# Tuning a nanobody against a STAS/SEC14 domain-containing protein

The target, from Cytophagales: MLLRTPNVEVRLDDRFDIPCVNVRFIGKFTESTSIESTTVWKQTFQKHPKAKFIMVWDCMDMTGFEMSARREWLKHMHELHGQIDRIIVISDSVLIRGSARLMLKLFRFKSEMFNSHHDVWDTYSTFV

The starting nanobody: QVQLVESGGGLVQAGGSLRLACIASGRISSLNSMAWFRQAPGKEREFVAAINVSVGVAYYGESVKGRFTISRDNAKNTVYLQMNRLKPEDTAVYFCAAKERGRGSLSGEKYYKFWGQGTQVTVSS

The site centers on the target's loop from D13 to P19, with L12, H48, A51, F53 and the C-terminal region nearby. Numbering runs sequentially along each chain, without an antibody scheme. All structures and effects come from comparing computed models, not from measurement.

Each candidate is compared with the parent sequence, the best design so far. Mutations are always in the binder.

## Candidate 1

Is predicted binding gained or reduced with G56T, V57Y, K99R and L106N?

Greatly reduced, with no reliable pose. In the parent, V57 rests against the target's P19 and H48, K99 forms a salt bridge with its D17, and L106 holds its D14. Any of these could be disturbed, as could the turn at G56.

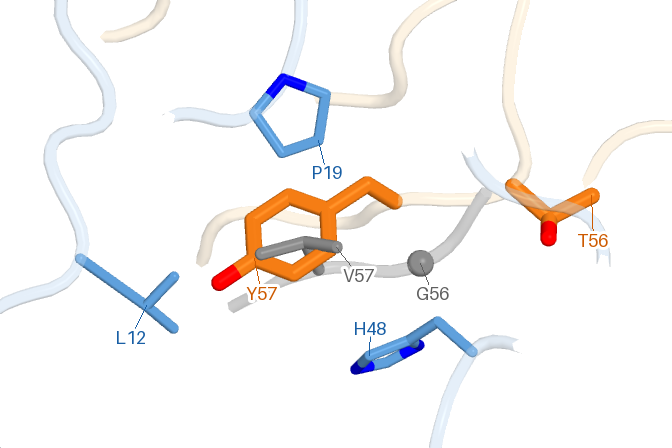
V57Y and G56T near target L12, P19 and H48, with old side chains gray, new ones orange and target residues blue. Only one of the repeated predictions is pictured each time, with dashes for its possible hydrogen bonds; the text follows the consensus of the predictions, so the two can differ.

## Candidate 2

Where does the R101N, G104W, L106W, Y111W variant stand in predicted binding?

Far behind the parent, without a dependable placement. Apart from L106, the replaced residues only graze the target. Three tryptophans may be too bulky for CDR3, though none is tested alone.

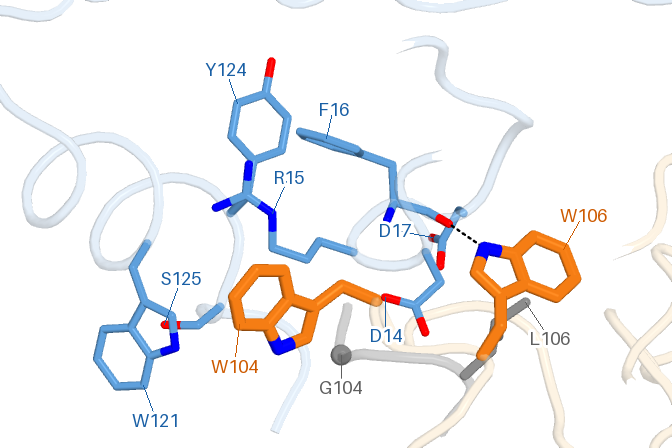
G104W and L106W beside target D14 to D17 and Y124.

## Candidate 3

After Y59M, R101Q, G102S and S105R, how well is this nanobody expected to bind?

Probably much less well, and its pose is uncertain. The parent's Y59 lies against target L12 and D14, its G102 backbone hydrogen-bonds to D17, and its S105 bonds to D14. Both aspartate contacts are at risk together.

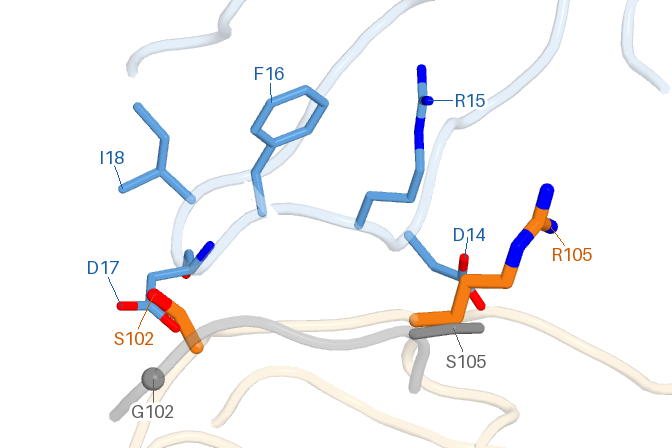
S105R and G102S, overlaid on the parent's pose, near target D14 to I18.

## Candidate 4

Which is predicted to bind more strongly, the parent or the V55P, Y59L, K99R, G102A variant?

The parent, by far; the variant finds no convincing fit. V55 normally makes nonpolar contact with target P19 and A51. Proline could distort CDR2, and alanine could restrict the CDR3 backbone facing D17, but neither effect is isolated.

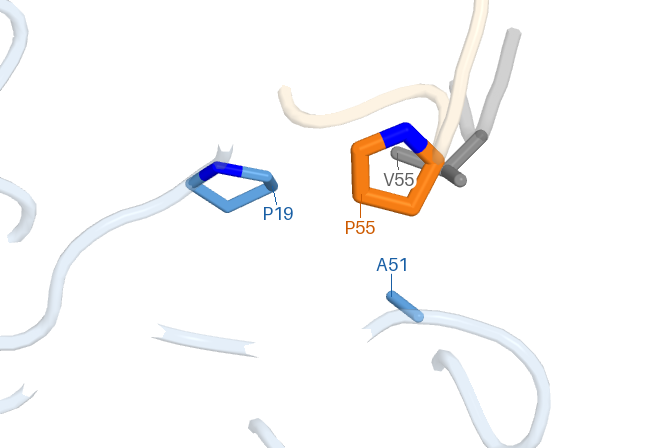
V55P, overlaid on the parent's pose, near target P19 and A51.

## Candidate 5

Is S105R alone predicted to improve on the parent?

No, it is a large step backward, leaving the placement unresolved. The serine hydroxyl bonds to target D14. Arginine could in principle pair with that acid, but this parent may depend on the short serine bond to hold its position.

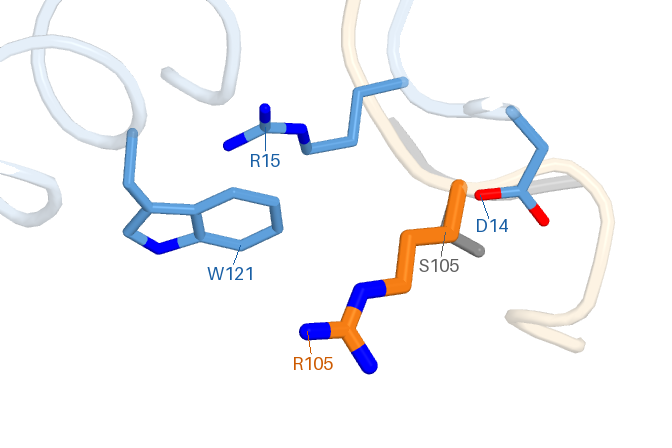
S105R, overlaid on the parent's pose, near target D14, R15 and W121.

## Candidate 6

How should V57F, Y59R, G104R and S105G together rank in predicted binding?

Far below the parent, with no trustworthy pose. Glycine removes the hydroxyl that bonds to target D14, and arginine replaces the ring lying on L12. The added positive charge evidently does not compensate.

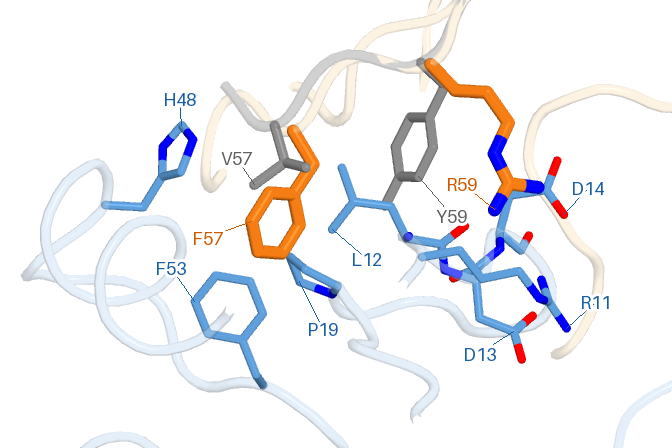
Y59R and V57F, overlaid on the parent's pose, near target L12, D14, P19 and H48.

## Candidate 7

Does L106K raise or lower predicted binding?

It lowers it sharply, and the model cannot place the binder reliably. L106 both nestles against target D14 and hydrogen-bonds to it through the backbone. Lysine keeps those backbone atoms, so leucine's side chain probably matters, through packing or by shaping the loop.

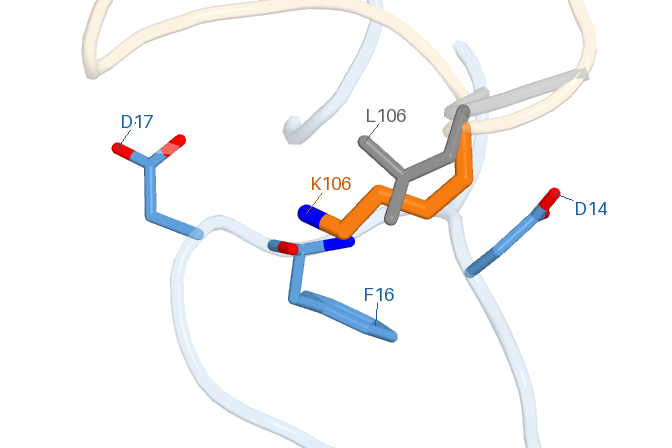
L106K, overlaid on the parent's pose, near target D14, F16 and D17.

## Candidate 8

Where do R101N, G102N, R103W and L106Y leave predicted binding?

Far behind the parent, with an uncertain pose. R103 normally bonds to the backbone of target T123 and lies along Y124 and S125. Changing it alongside G102 and L106 threatens CDR3's hold on both the C-terminal region and the acidic loop.

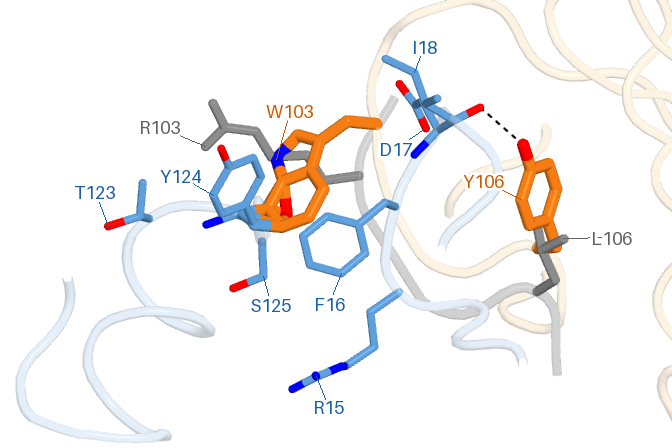
R103W and L106Y near target R15 to I18 and T123 to S125.

## Candidate 9

How well should the binder do after R101K, G102L, L106I and S107G?

Probably much worse; no dependable complex emerges. In the parent, G102 reaches target D17 through its backbone, and L106 and S107 reach D14 the same way. Such bonds need precise geometry, which these changes in flexibility and branching may upset.

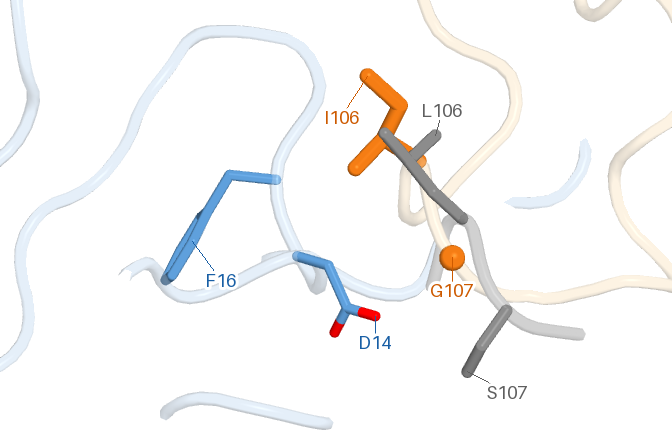
L106I and S107G near target D14 and F16.

## Candidate 10

Between the parent and the G56P, R101D, S105T, L106E variant, which has stronger predicted binding?

The parent, by a wide margin, and the variant's position is unresolved. New acids replace residues beside target D17 and D14, so repulsion is plausible. Proline could also strain CDR2.

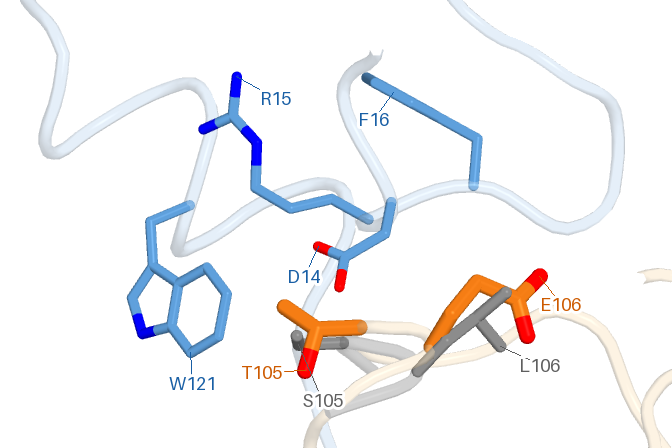
L106E and S105T, overlaid on the parent's pose, near target D14, R15 and F16.

## Candidate 11

Is N52Y a predicted improvement?

Yes, a large one, and it becomes the parent sequence. N52 bonds only to the backbone of target D17. Y52 instead hydrogen-bonds to the backbones of F16 and I18 while lying against D17, I18 and P19. Tyrosine seems to suit this loop by combining a broad ring with a hydroxyl that reaches exposed backbone.

Elsewhere, binder Y59 gains packing and a hydrogen bond to the backbone of target D13, while S105 trades its bond to D14 for simple contact.

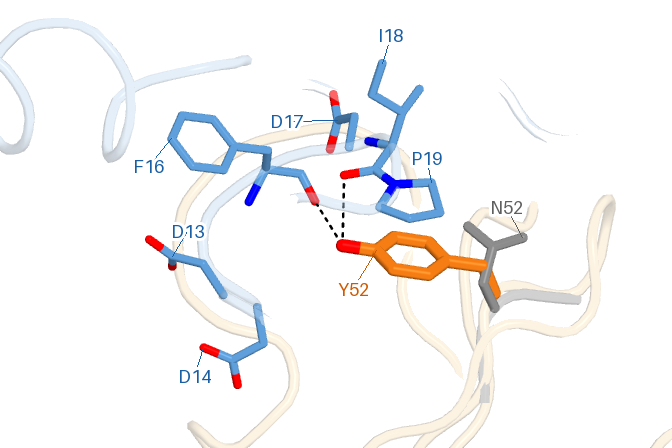
N52Y beside target F16, D17, I18 and P19.

## Candidate 12

Where should N32K, Y52K, R103F and G104N together rank in predicted binding?

Far below the new parent, without a reliable pose. Lysines replace both the Y52 ring and N32, which touches target D17 and bonds to its backbone. R103's contact with target T126 is also at stake. Losing tyrosine is a likely contributor, though not isolated.

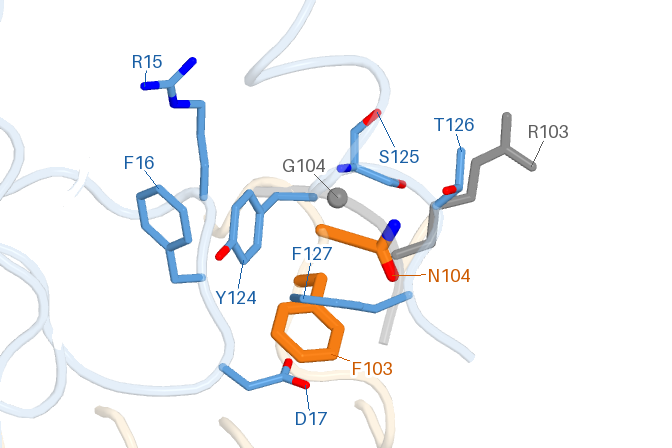
R103F and G104N, overlaid on the parent's pose, near target R15 to D17 and S125 to F127.

## Candidate 13

Is predicted binding gained or reduced with K110E?

Neither; it is about unchanged, so the parent stays. Neither lysine nor glutamate makes lasting contact with the target here, which probably explains why reversing the charge matters little.

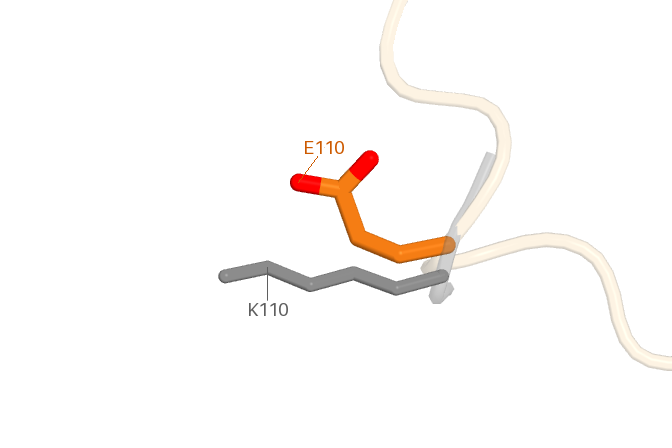
K110E, with no target residue close enough to draw.

## Candidate 14

Where does the N32E, R101I, G104N, S105D variant stand in predicted binding?

Far behind, with no convincing placement. In the parent, N32 and R101 touch target D17, and S105 touches D14 and R15. Setting an acid beside each aspartate while removing a positive charge probably creates repulsion.

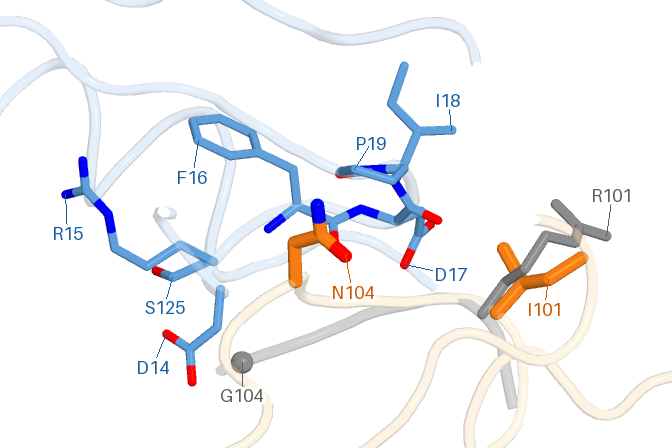
G104N and R101I, overlaid on the parent's pose, near target D14 to P19.

## Candidate 15

After R101P, S105R, K110E and K113Q, how well is the nanobody expected to bind?

Probably better than before, and all four mutations enter the parent sequence. R105 keeps serine's contact with target D14 and R15 and adds a salt bridge to D14, despite R15's nearby positive charge. P101 only brushes D17, while E110 and Q113 make no lasting contact.

The salt bridge is an appealing explanation, but S105R alone fares badly in candidate 5. With Y52 present, the serine no longer bonds to D14 and may be easier to replace; P101 might also reshape the loop. No single mutation can take the credit.

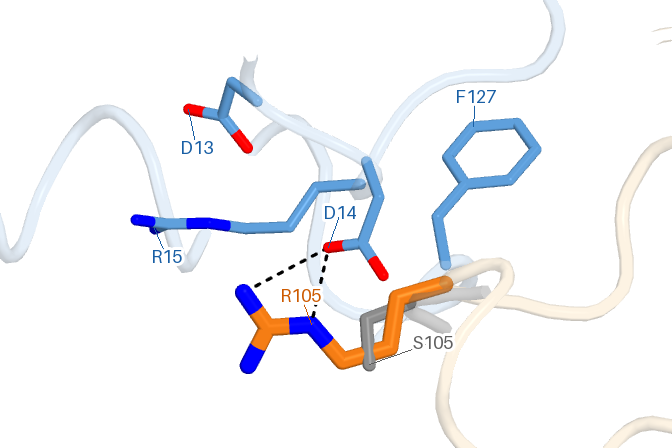
S105R beside target D13, D14, R15 and F127.

## Candidate 16

Which has stronger predicted binding, the parent or the V55D, A58S, Y59Q, R105K variant?

The parent, by far; the variant's pose is uncertain. Aspartate puts a charge where V55 meets nonpolar target P19 and A51, and glutamine removes the ring spanning L12 to D14. Lysine keeps the charge at 105, but its own effect cannot be separated.

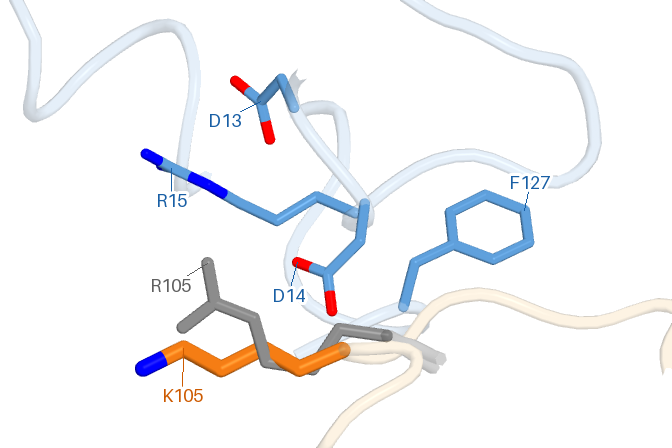
R105K, overlaid on the parent's pose, near target D13, D14, R15 and F127.

## Candidate 17

Are G56R, Y59F, L106F and S107K together predicted to improve on the parent?

No, they are a large step backward, although a pose survives. F59 still covers target L12 to D14 but, lacking a hydroxyl, loses the bond to D13's backbone. F106 and K107 retain some backbone bonding to D14, yet lose leucine's packing and other hydrogen bonds there. R56, like glycine, only skims H48.

New contacts from binder R105 to target W121, and from binder Y111 to target F127, apparently cannot offset these losses.

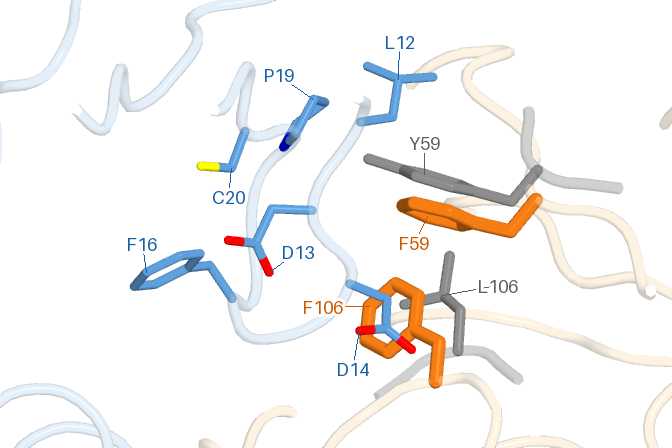
Y59F and L106F near target L12, D13, D14 and F16.

## What the predictions favor

The best design is candidate 15, carrying N52Y, R101P, S105R, K110E and K113Q. Its modelled interface is confident, and its predicted binding is far better than the start's.

Its sequence: QVQLVESGGGLVQAGGSLRLACIASGRISSLNSMAWFRQAPGKEREFVAAIYVSVGVAYYGESVKGRFTISRDNAKNTVYLQMNRLKPEDTAVYFCAAKEPGRGRLSGEEYYQFWGQGTQVTVSS

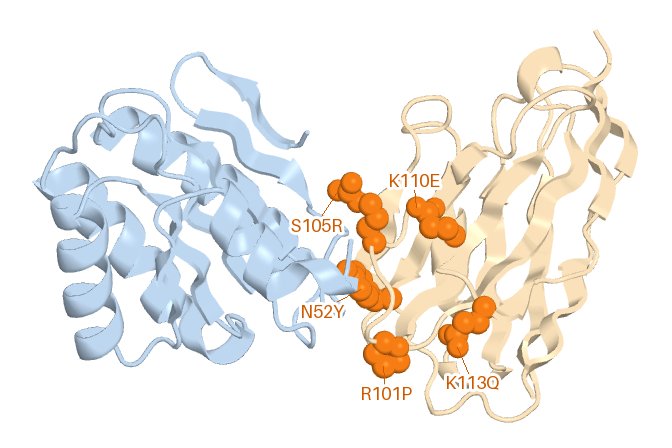
The final complex, with the target pale blue, the binder pale orange and side chains that differ from the start as orange spheres.

The predictions favor a close grip on the target's L12 to P19 stretch. Binder Y52 has the clearest support, offering a ring for D17 to P19 and a hydroxyl for the neighboring backbone. Y59 plays a similar role at target L12 to D14, while the small, nonpolar V55 and V57 cover P19 and its surroundings.

In CDR3, the models favor keeping G102 for its backbone bond to target D17, and L106 and S107 for their hold on D14. Arginine at 105 can pair with D14, but is favored only alongside Y52 and the other final mutations. Binder position 110 tolerates either charge.

Lysine at 106 is disfavored outright. On the weaker evidence of combined mutations, the predictions also discourage acids facing target D14 or D17, bulky replacements for binder G102, G104 or L106, and loss of either interface tyrosine.